The target is a bacterial Tse2 ADP-ribosyltransferase toxin domain-containing protein, possibly just one domain of it: MRARISHELALLRRHFGDVEHAEANGEDWFRIPRYVLPDGWRMGDKAVSELPVCFLVKGNYPGDAPYGFLTPAGLNFKGAAPNNTGAPPSTPPFSGEWLHFSWSVENWSATADVGKGSNLLAWVRSFIVRLQEGA

The starting binder is a nanobody: EVQLVESGGRLVRTGGSLRLSCAASGDTFSVFSYGWFRQAPGKEREVVAEINALSGRTWHADFVKGRFTISRDNAKNTVYLQMNSLKPEDTAVYYCAANGLRSLSDEYDHWGQGTQVTVSS

Predicted starting complex, target first:
């Protein structure tokens, strides 16, 4: 595991608890166990207030931001399938079925000092912006 | 725009206890985390404890583990730092800080003015 990934895993764990990590083919997968959702999201017909999310960090990180995040399959907003979603482009090494959100951030600017530039905590935090948009 | 005002800093004896308060006002719904930081003369500012505003999860630096506890009263929009078993090494200005939901880094972007804690022998 690269030193930067190890540092940022610890940072994520400070804020989210038992974050899972798996390394595969020089890339790093992360699973956030409990991510709070805005009102309106459902699994099937049942409202949900939180769920796991996961994402992939490629070898060019931190030069480039990560792209996309995954939620459990079947997540919908007030019965509507969310826009810009689909099957995961890569299979995460975590159990269950997943839905991929096409998501990116602007103004990514990482530095050698993890805390002074863009990082995975900021990346994970950004998902709430997408989820507040609804479907 | 969140505003932060610290209170509660004072002179205490070694082994004593003190609770700091940080009153948050304004756009508190845009906060991702609150933190307590400290800075002793001639030293760099250092993080003491953090609380995630979305989850309530807390984190404490190793040098205060078991002695300090961060907490939040959501109804009062107030963040606390309970400090027990105080040592002279804890003498510093203590700052409350907040990090916004839309920040692309973990830098804290809103700061209080600080409150002085002095621990005497």
């Amino acid at each position: 595991m690269r030193a930067r990934i190890s540092h940022e895993l610890a940072l994520l764990r400070r804020h989210f608890g038992d974050v899972e990590h798996a390394e595969a083919n020089g890339e790093d997968w992360f699973r956030i166990p409990r991510y709070v959702l805005p009102d309106g999201w459902r699994m099937g017909d049942k409202a949900v207030s939180e769920l796991p999310v996961c994402f992939l960090v490629k070898g060019n990180y931190p030069g480039d931001a990560p792209y996309g995040f995954l939620t459990p399959a079947g997540l919908n907003f007030k019965g509507a399938a969310p826009n810009n979603t689909g099957a995961p482009p890569s299979t995460p090494p975590f159990s269950g079925e997943w839905l991929h959100f096409s998501w990116s951030v602007e103004n990514w600017s990482a530095t050698a000092d993890v805390g002074k530039g863009s990082n995975l905590l900021a990346w994970v935090r950004s998902f709430i912006v997408r989820l507040q948009e609804g479907a | 725009e969140v505003q932060l005002v610290e209170s509660g800093g004072r002179l205490v004896r070694t082994g004593g206890s003190l609770r700091l308060s940080c009153a948050a006002s304004g756009d508190t719904f845009s906060v991702f985390s609150y933190g307590w930081f400290r800075q002793a003369p001639g030293k760099e500012r250092e993080v003491v404890a953090e609380i995630n505003a979305l989850s309530g999860r807390t984190w404490h630096a190793d040098f205060v583990k078991g002695r300090f506890t961060i907490s939040r009263d959501n109804a009062k929009n107030t963040v606390y730092l309970q400090m027990n078993s105080l040592k002279p090494e804890d003498t510093a200005v203590y700052y409350c800080a907040a990090n916004g939901l839309r920040s692309l880094s973990d830098e804290y972007d809103h700061w209080g003015q600080g409150t002085q804690v002095t621990v005497s022998s």

The site comprises the target's helical Arg14, His15 and Phe16, a stretch from Gly115 to Asn119, and a helix bearing Leu121, Arg125, Ile128 and Val129. Numbering is sequential along each chain, without an antibody scheme.

All complexes here are modelled, and all binding outcomes are predicted from them rather than measured. Each candidate makes one or more swaps in the incumbent, the best binder so far, and is compared with it.

## Candidate 1: N52I and S105A

Is binding diminished in the variant with N52I in CDR2 and S105A in CDR3?

Prediction: Yes, greatly diminished.

In the starting binder, Asn52 hydrogen-bonds to target His15, while Ser105 rests against target Gly117 and bonds through its backbone to target Arg125. The variant cannot be placed reliably on the target, and the effects of the swaps cannot be separated.

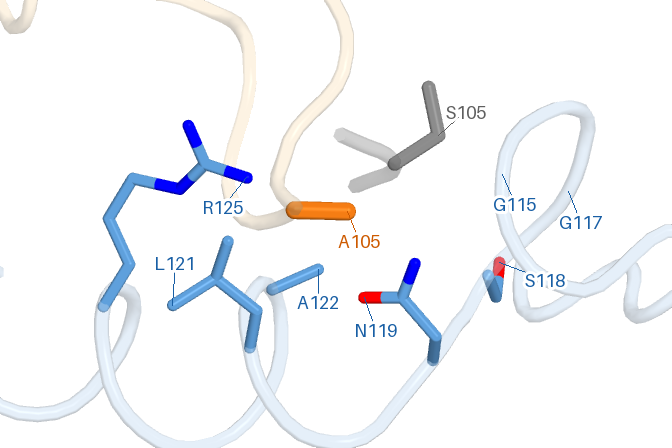
S105A laid onto the earlier pose, with the old side chain gray, the new one orange, and target residues including Gly117 and Arg125 blue. Dashes in these pictures mark polar contacts in a single prediction; the text goes by what most predictions agree on, which may be fewer bonds.

## Candidate 2: N52L and S105A

Does the N52L, S105A variant hold on to the target more tightly?

Prediction: Seemingly not; its grip loosens sharply.

Leucine is closer to asparagine in shape but also lacks its polar amide. Again no dependable complex emerges, and S105A may share the blame.

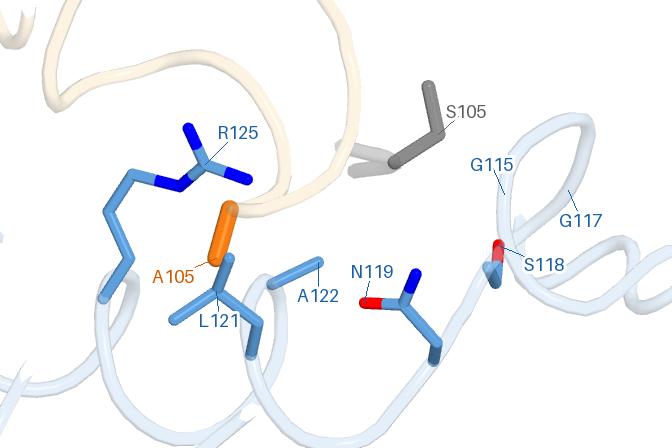
S105A laid onto the earlier pose, near target Gly117, Ser118 and Arg125.

## Candidate 3: N99L

Does N99L, in CDR3, weaken binding?

Prediction: No, it strengthens it, and this candidate becomes the incumbent.

Binder Asn99 hydrogen-bonds to target Arg125, whereas leucine lies against that arginine. Binder Asp106 gains a salt bridge to target Arg125 and a hydrogen bond to target Asn119, although some packing on target His15 and Gly17 disappears. Leucine may suit the arginine's hydrocarbon stem while leaving its charged tip to the aspartate.

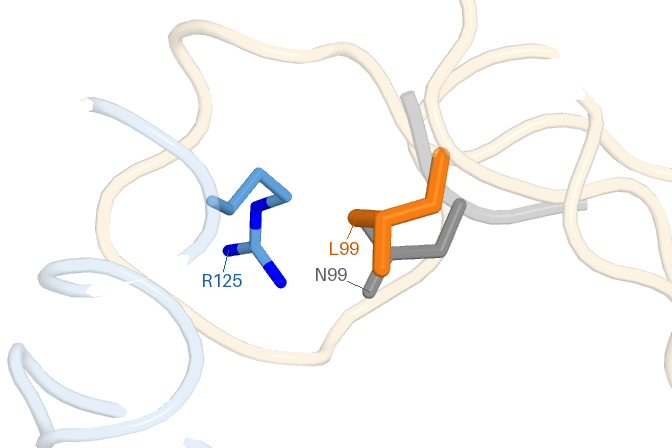
N99L beside target Arg125.

## Candidate 4: L104K

Is there any binding benefit from L104K, in CDR3?

Prediction: Yes, a benefit, so L104K joins N99L in the incumbent.

Binder Leu104 touches target Asn107 and shares a backbone hydrogen bond with target Ser118. Lysine instead bonds to the backbone of target Glu106, and binder Asp106 settles against target Leu121. The gain may reflect these contacts, or simply the removal of a greasy side chain from polar surroundings.

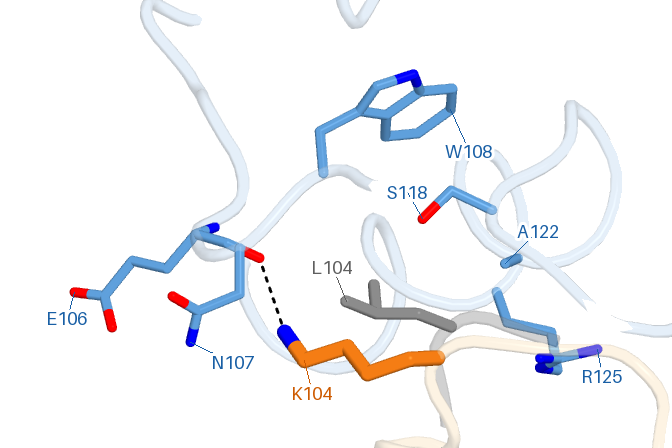
L104K with target Glu106, Asn107 and Ser118.

## Candidate 5: N52V

Is binding diminished in the N52V variant?

Prediction: Yes, severely.

Binder Asn52 has no consistent target contact in this incumbent, yet valine leaves the binding orientation uncertain. Contacts do not explain this. Since candidates carrying isoleucine and leucine here also fare badly, asparagine may help shape CDR2.

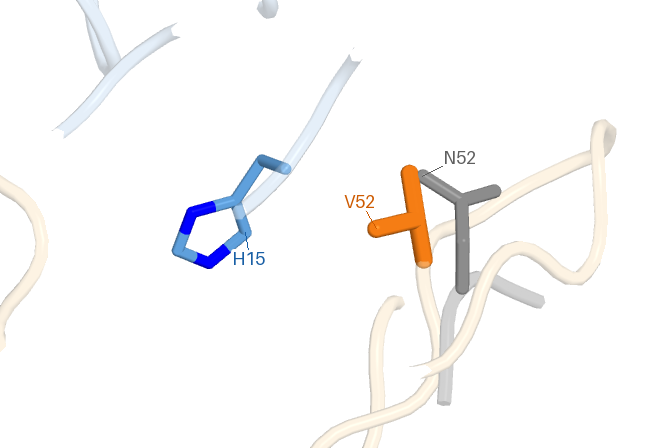
N52V near target His15.

## Candidate 6: W59M and S105F

Does pairing W59M in CDR2 with S105F in CDR3 give a tighter hold?

Prediction: Seemingly not; the hold is much looser.

Methionine still meets target Arg14, as tryptophan does. Phenylalanine retains serine's contacts with target Lys116, Gly117 and Arg125. Binder Asp106 loses its backbone bond to target Gly115, perhaps from crowding, but neither swap can be singled out.

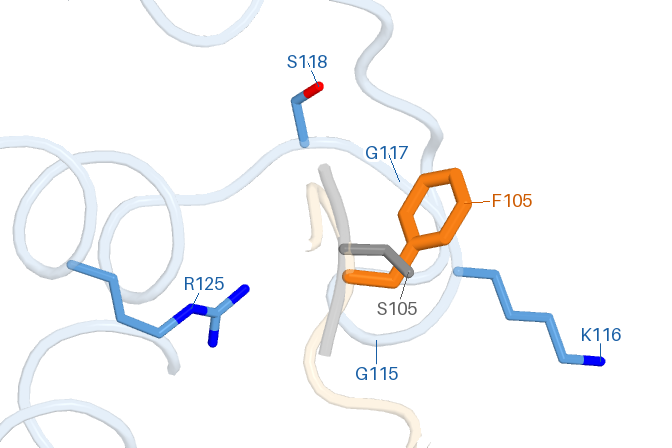
S105F among target Lys116, Gly117 and Arg125.

## Candidate 7: W59Q

Does W59Q weaken binding?

Prediction: Yes, by a wide margin.

Glutamine keeps tryptophan's contact with target Arg14 and adds a hydrogen bond to its backbone. Elsewhere, binder Arg57 leaves target His15, and binder Asp106 leaves target Leu121. These shifts may contribute, though they hardly explain so large a drop.

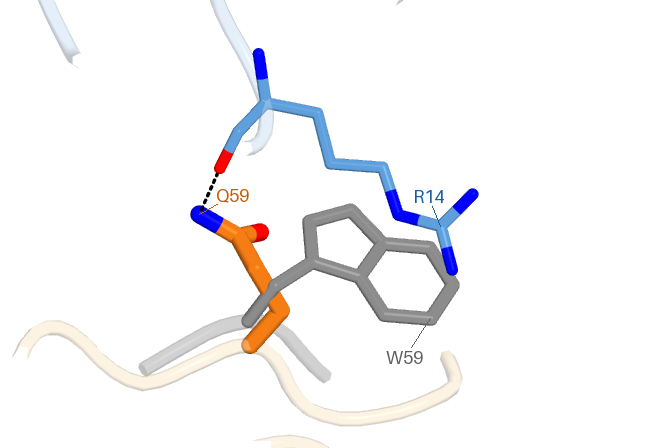
W59Q against target Arg14.

## Candidate 8: F32Q

Does any binding benefit come from F32Q, in CDR1?

Prediction: None. It is a serious liability.

The ring of binder Phe32 nestles among target His15, Phe16, Leu121 and Arg125, bridging separate parts of the site. With glutamine, no trustworthy bound arrangement appears. A flexible polar side chain probably cannot fill this space as the ring does.

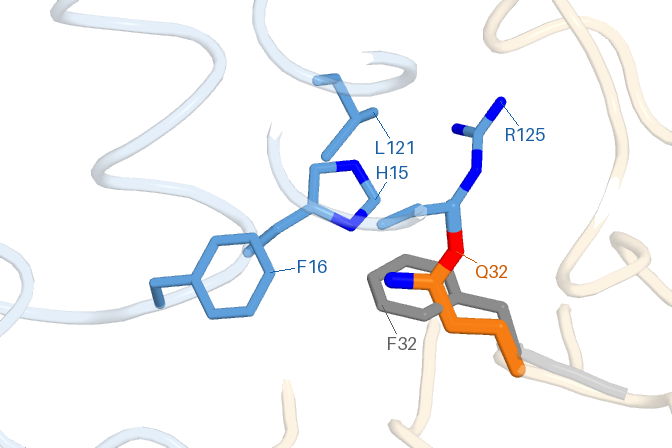
F32Q amid target His15, Phe16, Leu121 and Arg125.

## Candidate 9: L54T

Is binding diminished by L54T, in CDR2?

Prediction: No, it is about the same, and the incumbent stays.

Binder Leu54 touches target Val36 and Ile128; the shorter threonine reaches only the valine. Leucine's extra reach appears dispensable.

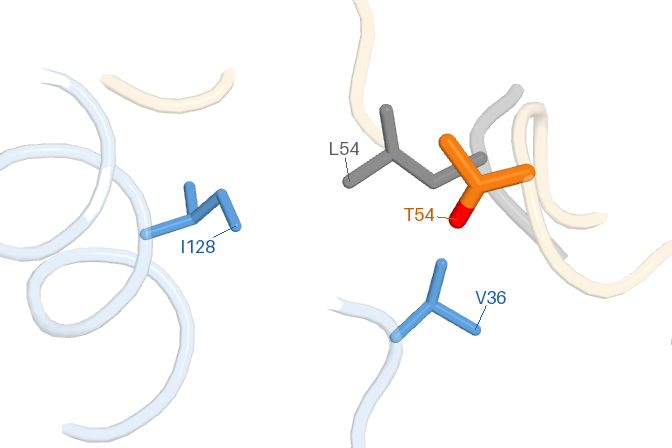
L54T with target Val36 and Ile128.

## Candidate 10: F29N and L101I

Does the variant with F29N in CDR1 and L101I in CDR3 hold on more tightly?

Prediction: Seemingly yes, and both swaps enter the incumbent.

Binder position 29 only grazes target Gln132 before and after, and position 101 stays against target Ile128. Binder Phe32 now also reaches that isoleucine, and the backbone of binder Gly100 bonds to target Arg125. The loops may sit more snugly, though which swap is responsible is unknown.

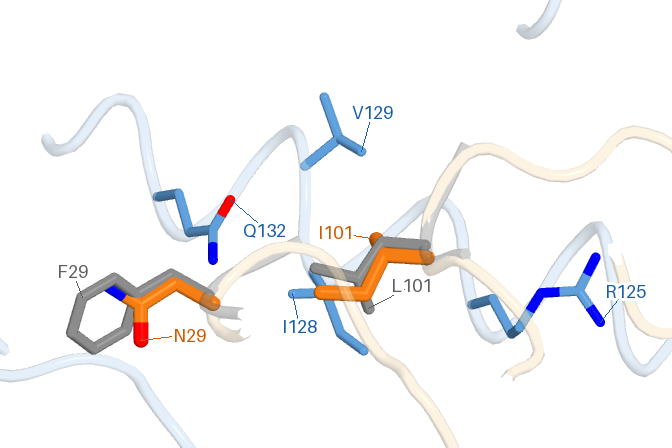
L101I and F29N with target Arg125, Ile128 and Gln132.

## Candidate 11: S103W

Does S103W, in CDR3, weaken binding?

Prediction: Yes, drastically.

Binder Ser103 hydrogen-bonds through its backbone to target Arg125. Tryptophan gives that up, contacting target Val105, Ala122 and Ser126 and bonding to the backbone of target Glu106. Its bulk plausibly displaces the loop, at a cost the added contacts cannot repay.

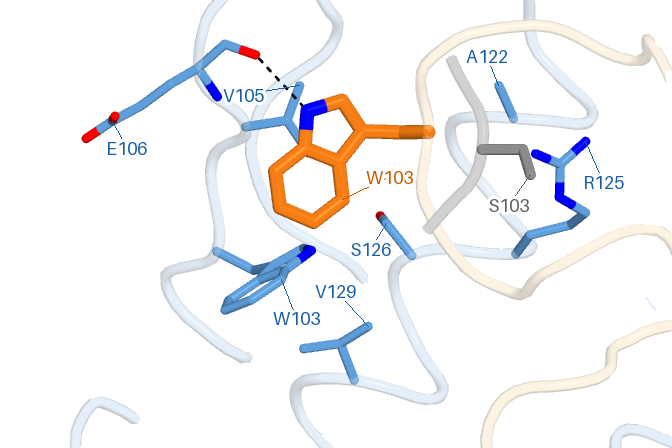
S103W, with the old binder laid onto the new pose, near target Val105, Glu106 and Arg125.

## Candidate 12: D106P

Is there any binding benefit from D106P, in CDR3?

Prediction: None. It is a liability.

Binder Asp106 forms a salt bridge with target Arg125 and hydrogen bonds with target Asn119 and the Gly115 backbone. Proline, lacking both a polar side chain and a backbone NH, merely leans on target Gly115, Gly117 and Asn119. A new salt bridge from binder Glu107 to target Lys116 apparently cannot compensate.

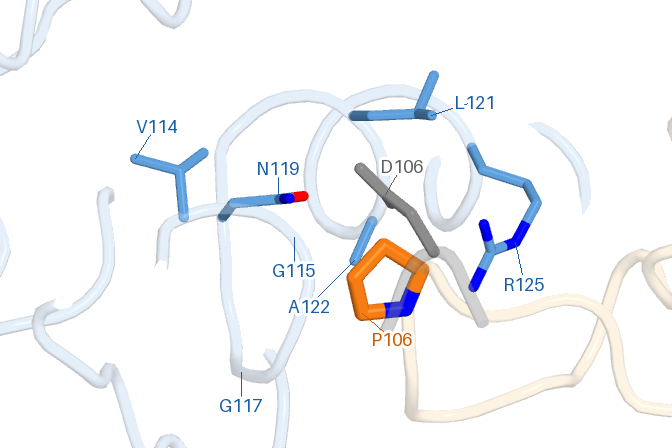
D106P among target Gly115, Asn119 and Arg125.

## Candidate 13: K104G

Is binding diminished in the K104G variant?

Prediction: No, it is essentially unchanged, and the incumbent keeps lysine.

By now binder Lys104 only skims the target, and glycine likewise just brushes target Gly117, Ser118 and Ala122. This suggests that L104K may help mainly by removing leucine.

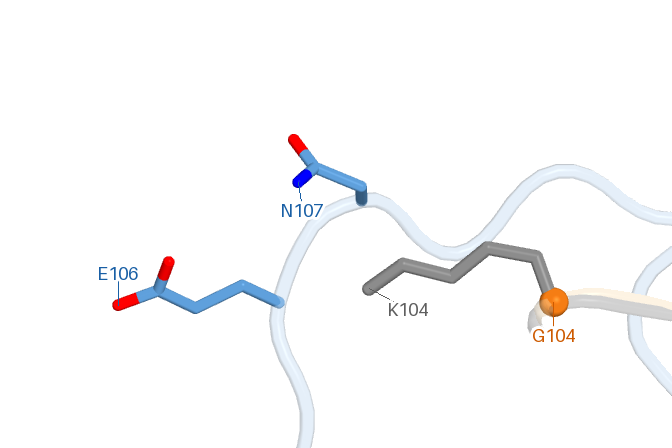
K104G near target Glu106 and Asn107.

## Candidate 14: W59Q

Does W59Q tighten the hold of the present incumbent?

Prediction: Seemingly not; the grip stays similar, and tryptophan remains.

Glutamine again lies against target Arg14 and bonds to its backbone. Binder Glu50 loses its salt bridge to that arginine, and binder Glu107 leaves target Lys116, but new contacts with target Ser118, Val129 and Gln132 may offset this. The same swap is very costly without F29N and L101I, so its effect seems to depend on the surrounding sequence.

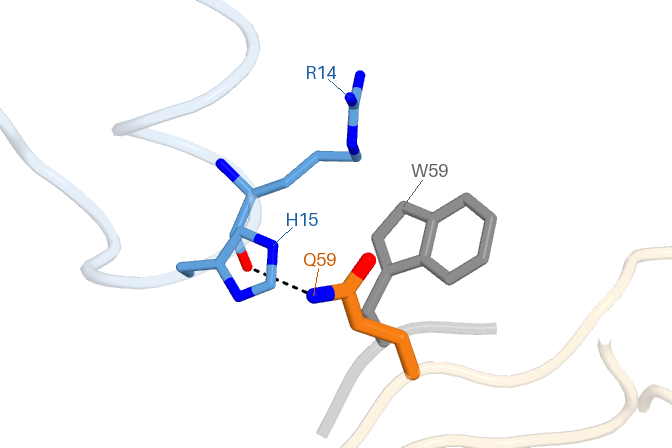
W59Q with target Arg14 and His15.

## Candidate 15: D106E

Does D106E weaken binding?

Prediction: Yes, it does.

Glutamate preserves the charge and the backbone bond to target Gly115, and it touches target Leu11. However, it loses aspartate's links to target Asn119, Leu121 and Arg125. The longer side chain probably carries the acid past its partners.

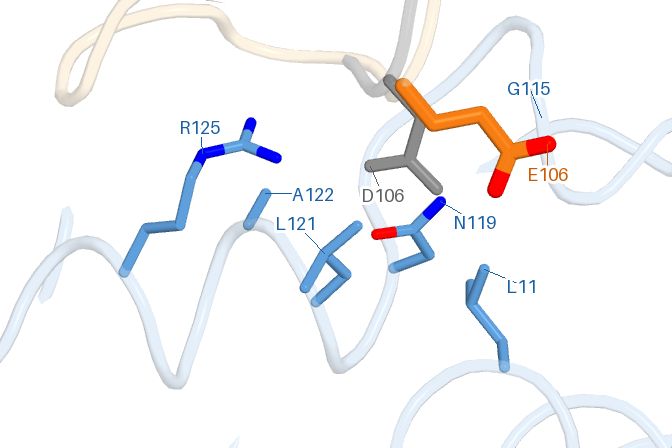
D106E with target Leu11, Gly115, Asn119 and Arg125.

## Candidate 16: S105L and D106S

Is there any binding benefit from S105L together with D106S?

Prediction: No benefit, no harm, and neither swap is kept.

Leucine retains the contact with target Gly117 and the backbone bond to target Arg125, but leaves target Lys116. Binder Ser106 cannot form a salt bridge, yet hydrogen-bonds to target Asn119, Arg125 and the Ala122 backbone. A short polar residue may therefore suffice here, at least alongside S105L.

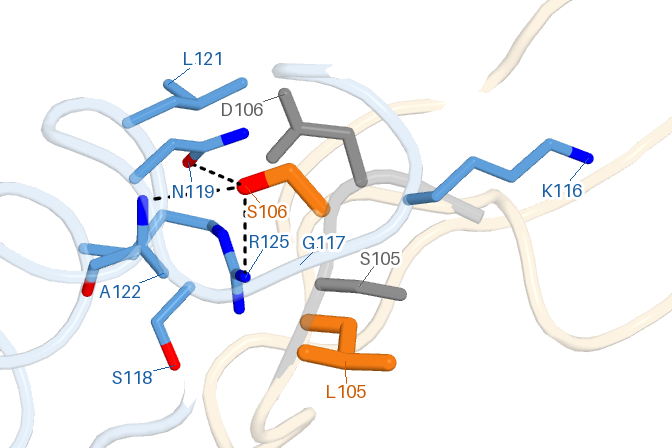
D106S and S105L with target Gly117, Asn119, Ala122 and Arg125.

## Candidate 17: W59Q and G100W

Is binding diminished when W59Q accompanies G100W, in CDR3?

Prediction: Yes, diminished.

Glutamine engages target Arg14 as before. Binder Gly100 bonds through its backbone to target Arg125, which tryptophan scarcely reaches, although binder Ile101 picks up such a bond. Because W59Q alone is neutral in this incumbent, G100W is the likelier cause, perhaps by straining the loop.

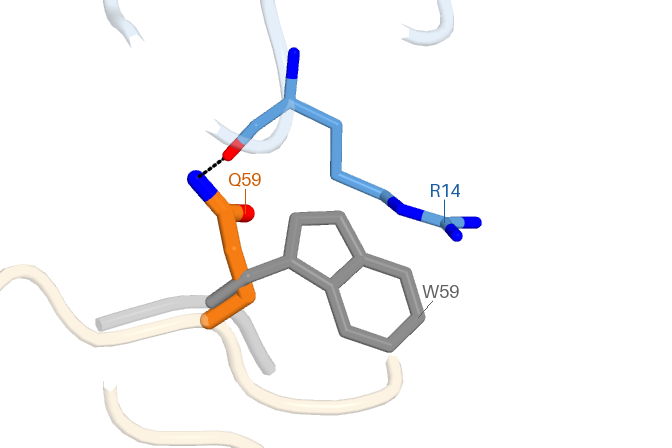
W59Q beside target Arg14.

## Candidate 18: R57V

Does R57V, in CDR2, give a tighter hold?

Prediction: Seemingly not; the grip is much the same, and the incumbent stands.

Binder Arg57 touches target Phe16, while valine also meets target His15 and Gly17. Binder Asn52 and Ser55 gain hydrogen bonds to target His15, but binder Gly100 loses its bond to target Arg125. The changes may cancel.

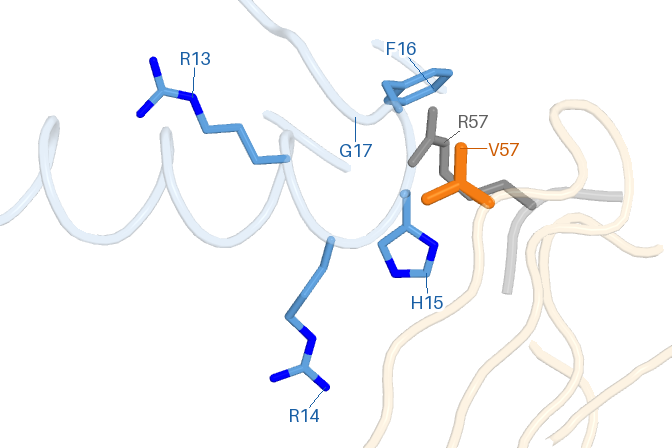
R57V against target His15, Phe16 and Gly17.

## What this target wants

The best design overall carries F29N, N99L, L101I and L104K, and is predicted to bind far better than the start: EVQLVESGGRLVRTGGSLRLSCAASGDTNSVFSYGWFRQAPGKEREVVAEINALSGRTWHADFVKGRFTISRDNAKNTVYLQMNSLKPEDTAVYYCAALGIRSKSDEYDHWGQGTQVTVSS

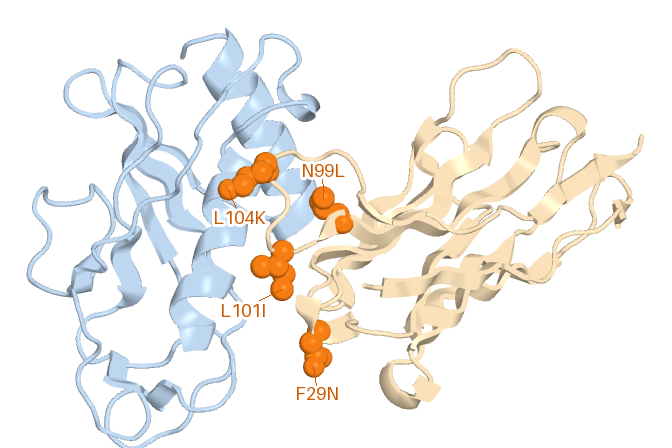
The final complex, with the target pale blue, the binder pale orange, and side chains that differ from the start as orange spheres.

The predictions favor a binder that surrounds target Arg125. On the binder, that means an aromatic Phe32, a hydrophobic Leu99, and backbone hydrogen bonds from Gly100, Ser103 and Ser105. Position 106 is best served by a short polar side chain that reaches target Asn119 and Arg125: aspartate, or serine when paired with S105L.

Around this core, they favor binder Ile101 against target Ile128, tested only together with binder Asn29, and lysine or glycine over leucine at 104. Binder Trp59 and Glu50 engage target Arg14, with tryptophan the safer choice because glutamine's effect varies. Binder positions 54 and 57 tolerate the smaller residues tried.

The predictions argue against aliphatic replacements for binder Asn52, glutamine at 32, proline or glutamate at 106, and tryptophan at 103 and probably 100, where small residues appear to let the CDR3 backbone approach target Arg125.